# Redesigning a minibinder against YofA

The target is the HTH-type transcriptional regulator YofA.

Target sequence: MESLELRIFREVAHTKSISKTAESMGYVQSNITAHIKKLESELNTTLFIRHSKGVTLTKDGEKLLYQAEKIISLLDKTLQSFQNNPKTLKIGTTQTIAGYLLPQCIIEYQKQFPNVSLSVSTLNQDELDQSLSNGLLDCIITNSTHNITQGKQILEFQENLMLATPYSCNSINDIFTYPIIINN

Starting minibinder: GPYVYLGTALSLDGRYILPRPLRELAAAGYQVEPVSQADAKRILRRAGIEVDDDEPIVLDPAAPPRMYPFR

The two are predicted to dock like this:
């Protein structure tokens, strides 16, 4: 089982199309099919179901994809460890954090670390934990840590209650002369 | 007319990272400062919101804002 075969398999799984994979990877379609067929023979199973509109994974194909992402990530990280080029940091987070708070956090982070390329994905909590464990993500940003099976906490943002008051307010007691807006 | 806004922000290394509502209010000349749990509970009670003395206040920044009249 060769790393090229796993990469071809993964690309077909992501695009759901042999023709798109051939185009994006610079192969002819028969080469893609041959590599998949060799991989299926080595594993003694079928990995894709063919349809008129493309391909989908079998149950064994899903199983292989899970392992292939780990293997490829480790190979890529190994090669990258011998290079001087800056790395892409693959960040996973939730929809709420990505849409509401994270853009300002990314701006502040990039001021301190301008040579780091950032890639941000939004996932649910189960997908975040799994993607971190599988090496698909380098780190995650989340409100909850009790379902995290692997990883080291490297940064902790504090959440603070904040009060915005008109310029004329001098104490907490002054605020009670104004209507109040709350996100609750 | 002028109002008071109670919300949340993140902090890192002593610097506040304000979400858009708080940034816009700061740009409009509002004072934006941290508030204690005790003071936040006073504010919620004054707005007629039931508050558990034993639980910390947690606001949902994704929830739609609501205006509460002064009492």
């Amino acid at each position: 089982m060769e790393s090229l075969e796993l990469r071809i398999f993964r690309e077909v799984a992501h695009t759901k199309s042999i023709s798109k994979t051939a185009e994006s990877m610079g192969y002819v379609q028969s080469n893609i099919t041959a590599h998949i067929k060799k991989l299926e023979s080595e594993l003694n199973t079928t990995l894709f179901i063919r349809h008129s509109k493309g391909v989908t994974l079998t149950k064994d194909g899903e199983k292989l994809l899970y392992q292939a992402e780990k293997i490829i990530s480790l190979l890529d990280k190994t090669l990258q460890s011998f290079q001087n080029n800056p790395k892409t940091l693959k960040i996973g987070t939730t929809q709420t954090i990505a849409g509401y708070l994270l853009p300002q956090c990314i701006i502040e982070y990039q001021k301190q670390f301008p040579n780091v390329s950032l890639s941000v994905s939004t996932l649910n909590q189960d997908e975040l934990d799994q993607s971190l464990s599988n090496g698909l993500l380098d780190c995650i940003i989340t409100n909850s840590t009790h379902n995290i099976t692997q990883g080291k906490q490297i940064l902790e943002f504090q959440e603070n209650l904040m009060l915005a008051t008109p310029y004329s307010c001098n104490s907490i007691n002054d605020i009670f002369t104004y209507p109040i807006i709350i996100n609750n | 007319g002028p109002y008071v806004y109670l919300g949340t922000a993140l902090s890192l290394d002593g610097r506040y990272i304000l979400p858009r509502p708080l940034r816009e209010l700061a740009a409009a000349g509002y004072q934006v400062e941290p508030v204690s749990q005790a003071d936040a509970k006073r504010i919620l009670r004054r707005a007629g919101i039931e508050v558990d003395d034993d639980e910390p206040i947690v606001l949902d920044p994704a929830a739609p804002p609501r205006m509460y009249p002064f009492r």

Every structure and every effect on binding here is a computed prediction, not a measurement.

## A40G/P65D

Binder A40, in the second helix, grazes target L161, while loop residue P65 skims target I181, I182 and N183. Does A40G/P65D impair binding?

Result: No, predicted binding is left intact, and the starting design remains the current lead. D65 rests against target I181 and hydrogen-bonds to N183, but binder Y5 loses its own bond to N183, so the two may cancel.

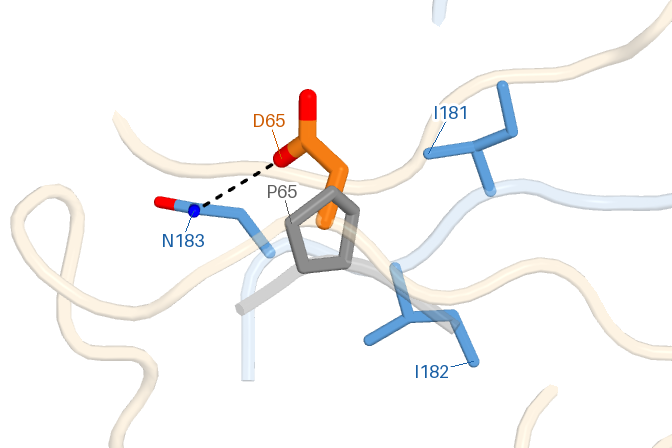
P65D beside target I181, I182 and N183, with the old side chain gray, the new one orange and target residues blue. Here and below, any dashes link polar atoms that lie close in one sampled model; the text counts only contacts that most of the models share.

## Y5F/I57V

Y5, in the binder's first strand, pairs backbones with target A164, touches I181 and hydrogen-bonds to N183. Binder I57 leans on target L161 from a loop. Would this variant outcompete the current lead?

Result: Plausibly not; they look evenly matched in the model, so the lead stays. F5 loses only the N183 bond and V57 still reaches L161, suggesting that the tyrosine hydroxyl is dispensable here.

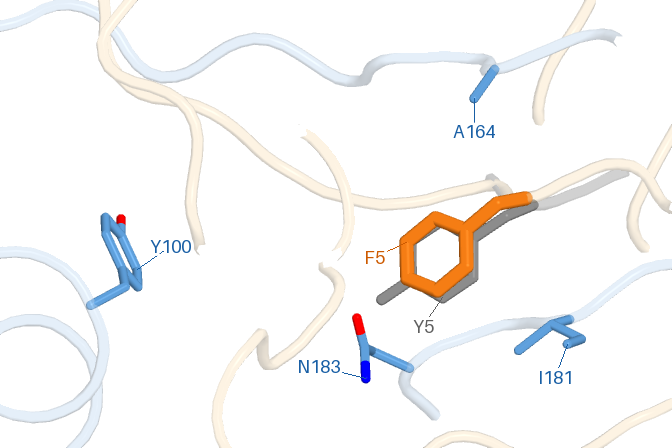
Y5F with target Y100, A164, I181 and N183.

## P21L/I57V

P21, in the binder's first helix, brushes target Y100, and I57 contacts target L161. Does P21L/I57V reduce binding?

Result: No, predicted binding holds, and the lead is unchanged. L21 makes no lasting target contact, while the smaller valine again seems enough for L161.

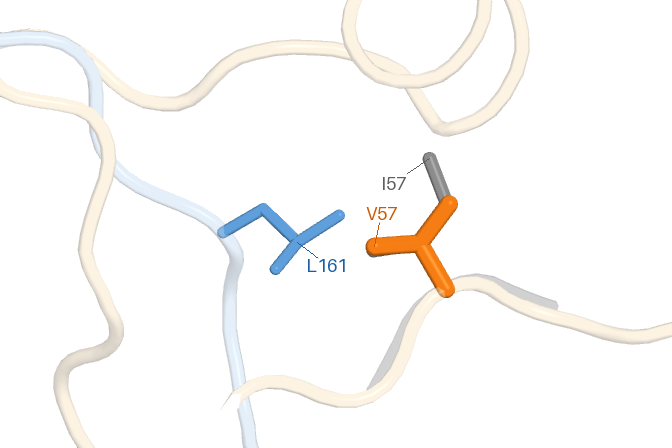
I57V next to target L161.

## P64R/P69R

Binder P64, in the loop before the last strand, lies loosely by target I182, N183 and N184. P69, within that strand, grazes target P179. How does this variant fare against the current lead?

Result: It fares better in the prediction and becomes the lead. R64 forms a salt bridge with target E156. R69 pairs backbones with target K152 and lies against K152 and I154, despite the nearby like charge.

The binder's last strand has left target I180 and I182 for a site between the strands carrying I140 and I154. Proline has no backbone NH to donate, so removing it may enable the new pairing, though neither change is tested alone.

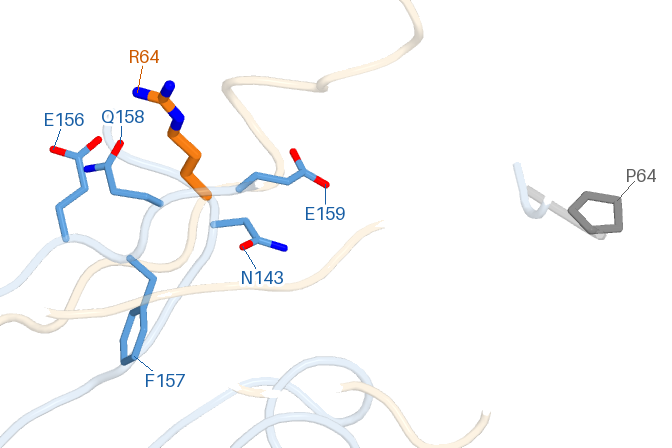
P64R near target E156, F157 and E159, with the old binder laid onto the new pose.

## L6R/L44Q

Binder L6 pairs with target I181 and N183 and nestles against L163 and I182. L44, on the second helix, also meets target I182. If we introduce L6R/L44Q, does binding go down?

Result: Yes, predicted binding drops, and the variant is set aside. The pose shifts, R6 ends up at target Y100, and Q44 has no stable partner. This greasy patch probably cannot accommodate the more polar pair.

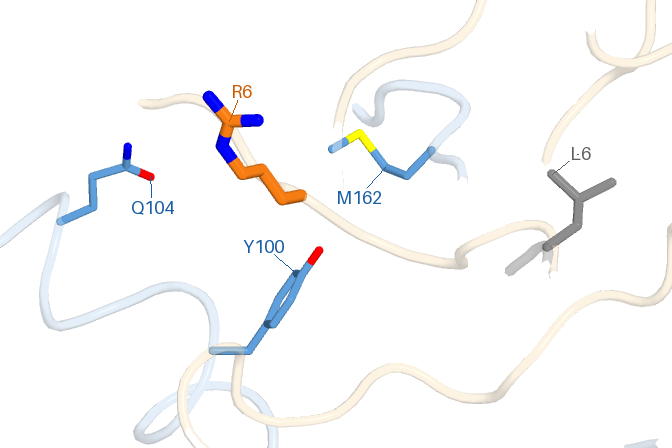
L6R near target Y100, Q104 and M162, with the old binder laid onto the new pose.

## Y3H/T8S/Q31E/R42E

Near the binder's N-terminus, Y3 covers target P179 and I181, and T8 skims the target around E159. Strand residue Q31 bonds to target T165 and S168, and helical R42 touches target I172. Do these changes impair binding?

Result: No, binding is predicted to stay intact, and the lead stands. H3 keeps its contacts and S8 gains a hydrogen bond to target E159, perhaps offsetting E31's loss of S168 and E42's loss of I172.

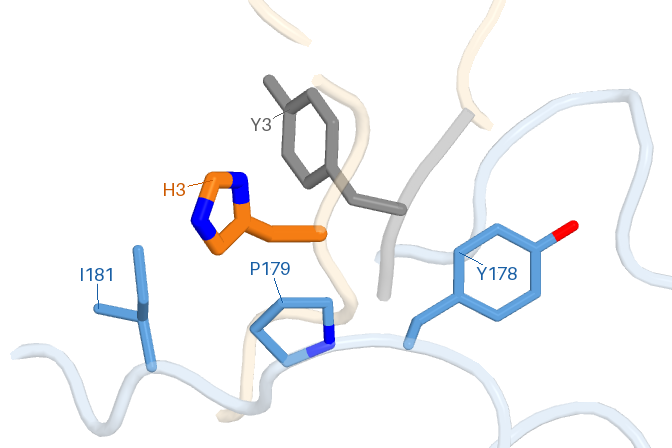
Y3H with target Y178, P179 and I181.

## Y5W/T8N/Y68M/F70I

Binder Y5 bonds to target A164 and N183, and T8 grazes target E159. In the last strand, Y68 pairs with target I140 and fits among T142, I148, K152 and Q153, while F70 meets target L132, S133, G135 and D138. Would this variant outcompete the lead?

Result: No, the model suggests it would lose. W5 drops the N183 bond and N8 gains one to E159, but M68 and I70 lose all stable target contact. The aromatic rings probably help hold this strand in place.

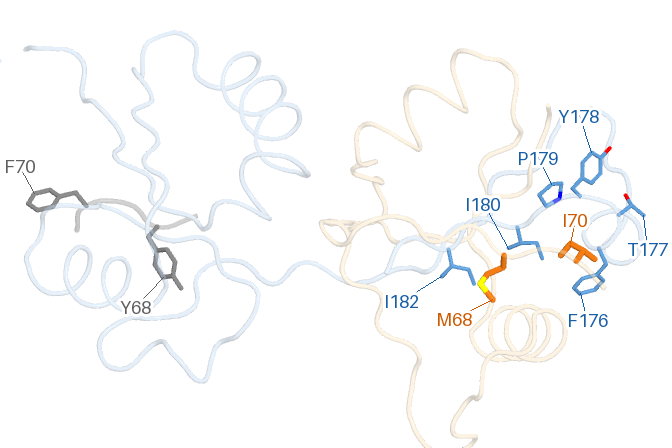
Y68M and F70I near target F176, Y178, I180 and I182, with the old binder laid onto the new pose.

## Y3F/L6Y/M67I/R71Q

Binder Y3 covers target P179 and I181, and L6 meets target L163 and I182. In the last strand, M67 contacts target I141, I154 and L155, and terminal R71 touches target Q150. Does this set reduce binding?

Result: No, it greatly increases predicted binding and becomes the lead. F3 and Y6 keep the same partners, and Q71 only brushes the target. I67 additionally reaches target C139 and F157, and binder A47 now meets target I182.

Branched isoleucine suits strands and may fill this hydrophobic site better, but no single change can claim the gain.

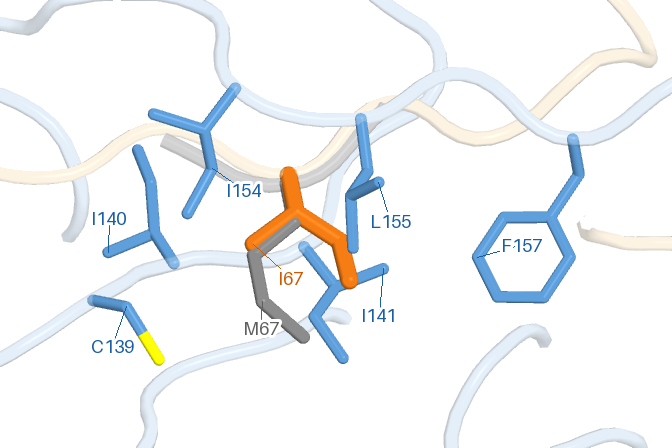
M67I among target C139, I141, I154, L155 and F157.

## L12R/E33K

Binder L12, in the first strand, rests on target L155 and F157. E33, in the third, pairs backbones with target L163. How does this variant compare with the lead?

Result: It fares worse in the model and is dropped. Both residues keep their partners, so the contacts explain little. A charge beside the nonpolar L155 and F157 may be costly, as may the charge reversal at binder position 33.

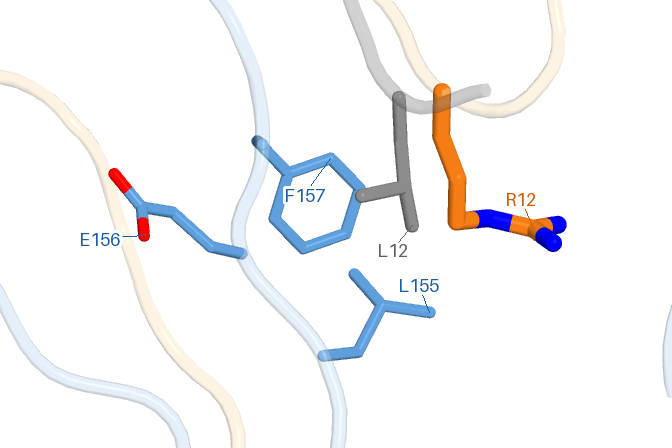
L12R with target L155, E156 and F157.

## V4I/L10N/I17F/R66Y

Binder V4 sits among target L163, T165, I175, Y178 and I180. Strand residues L10 and I17 share target Y100, L101 and F157, and R66 forms a salt bridge with target E156. If we make these changes, does binding go down?

Result: Yes, predicted binding falls sharply, and the lead stays. I4 and F17 retain their contacts, but N10 lets go of L101 and E159, and Y66 cannot form the salt bridge. Lost hydrophobic cover and charge pairing are both plausible causes.

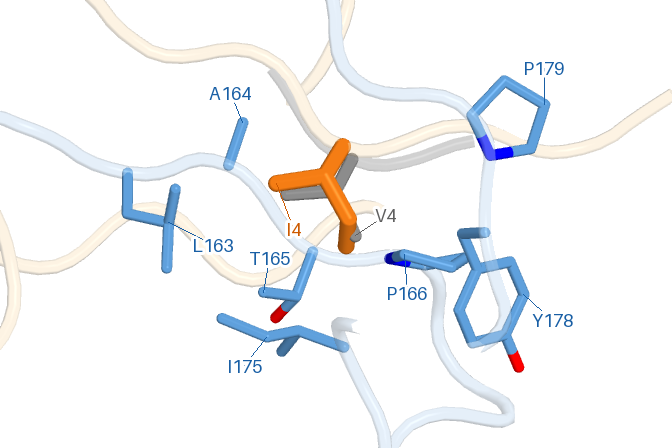
V4I among target L163, T165, I175 and Y178.

## Y6F/L22Y

Binder Y6 lies against target L163 and I182, and L22, in the first helix, against target M162. Does Y6F/L22Y impair binding?

Result: Yes, predicted binding is impaired, so neither change is kept. F6 adds target L161, while Y22 adds target A164 and a hydrogen bond to M162's backbone. Binder V35, A47 and L59 lose contacts, however, hinting that the new rings disturb the surrounding fit.

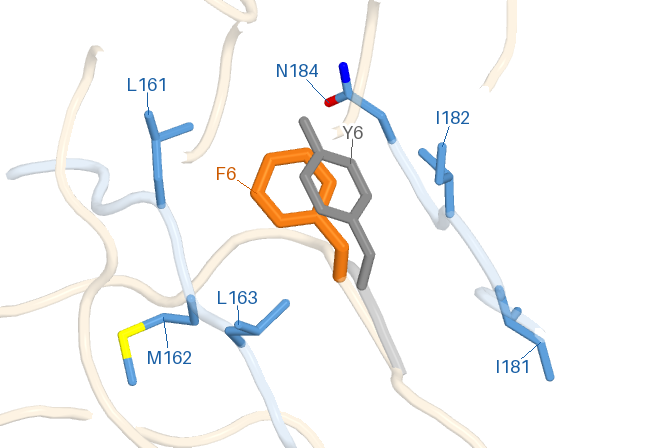
Y6F with target L161, L163 and I182.

## L22K/L25M/R46Q/Q71L

From the binder's helices, L22 touches target M162, L25 touches A164 and R46 touches F176. Binder Q71 skims target Q150 and K152. Would this variant outcompete the lead?

Result: No, it is predicted to lose by a wide margin. L71 settles against target Q150, G151 and K152, but K22 disengages, M25 and Q46 loosen, and the pose shifts. The helices' nonpolar contacts likely matter more than a snug tail.

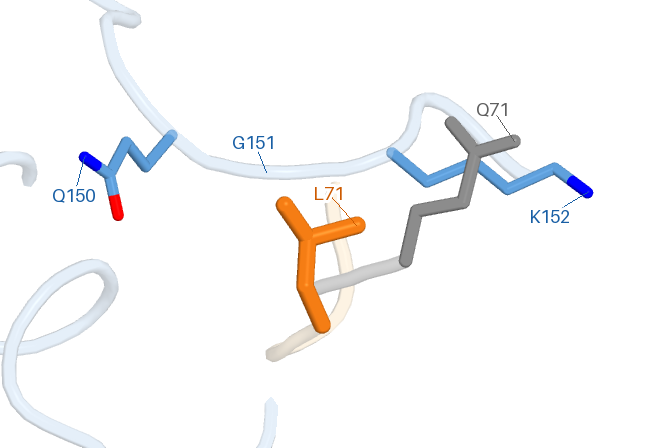
Q71L beside target Q150, G151 and K152.

## A9K/I43Q/R46F/R69K

Binder A9 pairs with target N160 and touches M162. Helical I43 sits against target L163, I175 and F176, with binder R46 also on F176. R69 pairs with target K152 and touches I154. Do these changes reduce binding?

Result: Yes, predicted binding is much reduced, and the lead stands. F46 and K69 keep their partners, but K9 bonds less fully to N160, and Q43 exchanges L163 and F176 for I172. A polar amide in that hydrophobic cluster is a likely contributor.

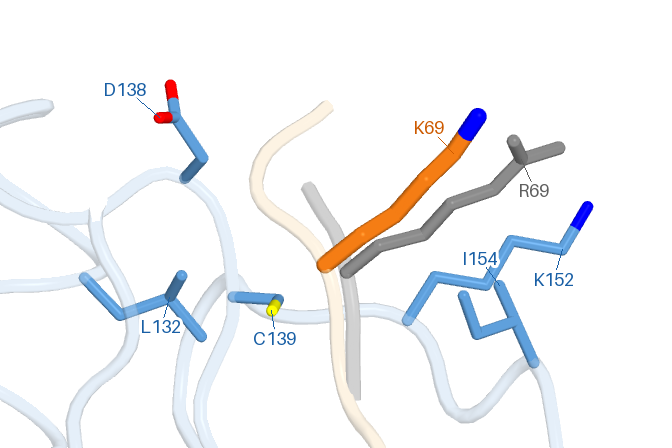
R69K near target D138, K152 and I154.

## Y6M/R66K

Binder Y6 contacts target L163 and I182. R66 pairs with target T142, lies along T145 and Q153, and forms its salt bridge with E156. How does this variant fare against the lead?

Result: It fares far worse in the prediction and is discarded. M6 loses I182, while K66 loses T145 and the salt bridge despite keeping its charge. Arginine's reach and broad tip may matter, though Y6M could share the blame.

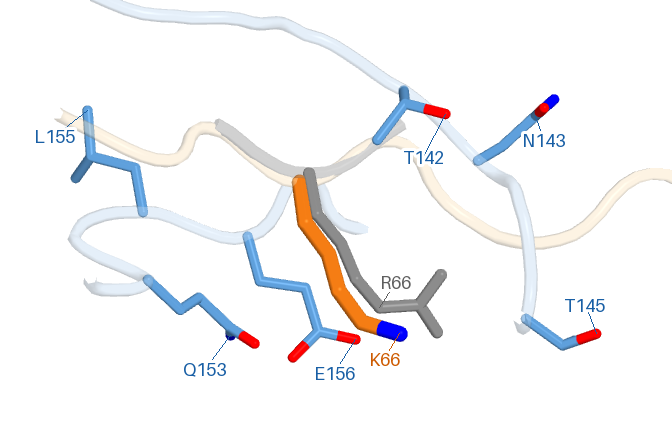
R66K with target T142, T145, Q153 and E156.

## S11P/V32F/I67V/Y68F

Binder S11 pairs with target Q158 and hydrogen-bonds to N160, and V32 touches target A164. I67 fills the site by target C139, and Y68 the one by I140 and I148. If we introduce these changes, does binding go down?

Result: Yes, modelled binding drops steeply, and the lead stays. F32 and F68 keep their partners, but V67 no longer reaches C139. P11 loses its hydrogen bonds, and neighboring L12 leaves target L155 and F157. Proline probably disrupts the strand pairing.

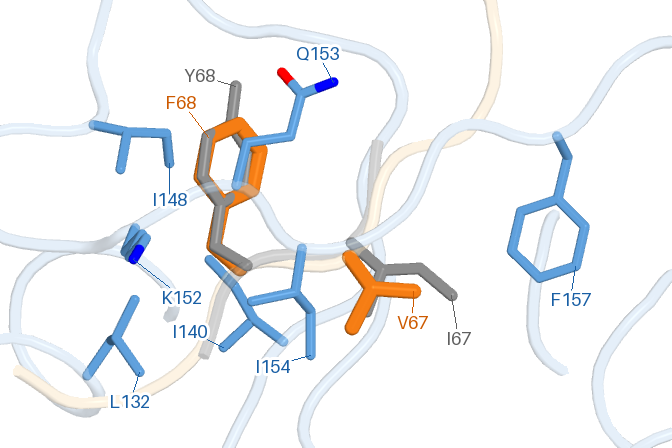
Y68F and I67V near target I140, I148, I154 and F157.

## G7A/L12Y

In the binder's first strand, G7 pairs with target M162, and L12 rests on target L155 and F157. Does G7A/L12Y impair binding?

Result: No, predicted binding is intact, and the lead is unchanged. Both positions keep their contacts, suggesting room for a methyl group at 7 and an uncharged ring at 12.

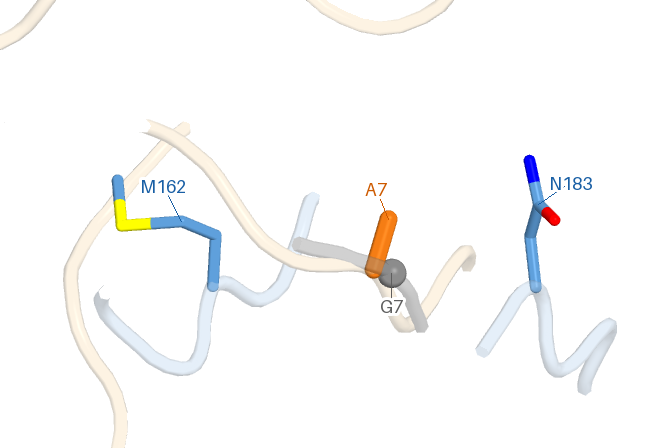
G7A with target M162 and N183.

## Q37M/Y68F

Binder Q37, on the second helix, grazes target L161. Y68 sits among target I140, T142, I148, K152 and Q153. Would this variant outcompete the lead?

Result: No, the model suggests it would lose. M37 engages L161 and F68 keeps all of tyrosine's partners, while binder L59 slips off target N160. These contacts do not clearly explain the decline.

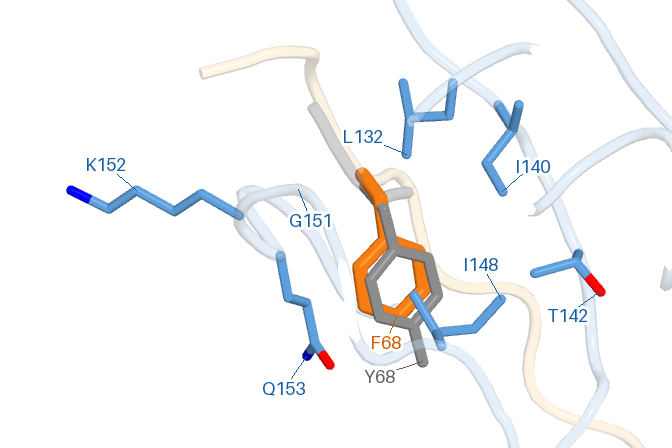
Y68F among target I140, T142, I148, K152 and Q153.

## What YofA wants from a binder

The best design carries Y3F/L6Y/P64R/M67I/P69R/R71Q and is predicted to bind far better than the start, with a confidently modelled interface.

Final sequence: GPFVYYGTALSLDGRYILPRPLRELAAAGYQVEPVSQADAKRILRRAGIEVDDDEPIVLDPAARPRIYRFQ

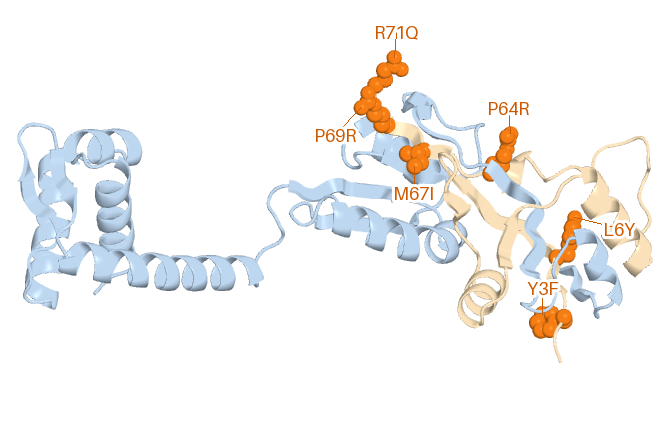
The final complex, with the target pale blue, the binder pale orange and side chains that differ from the start as orange spheres.

The predictions favor a binder that completes the target's sheets. Its first strand pairs along target Q158–A164 and P179–N183, and its last fits between I140–T142 and K152–L155.

Favored binder side chains are largely hydrophobic: V4, Y6, I43 and L44 around target L163, I175 and I182; L10 and I17 at L101 and F157; L22 and L25 at M162 and A164; and I67 beside I141. The last strand also seems to need aromatics, Y68 and F70, with arginines at 64 and 66 facing target E156. Binder positions 3, 21 and 57 appear more forgiving.

Since changes came in groups, individual roles remain inferences. Still, the predictions argue against prolines within the pairing strands, polar or charged residues on the hydrophobic patches, and replacing R66 or Y68, even with close relatives.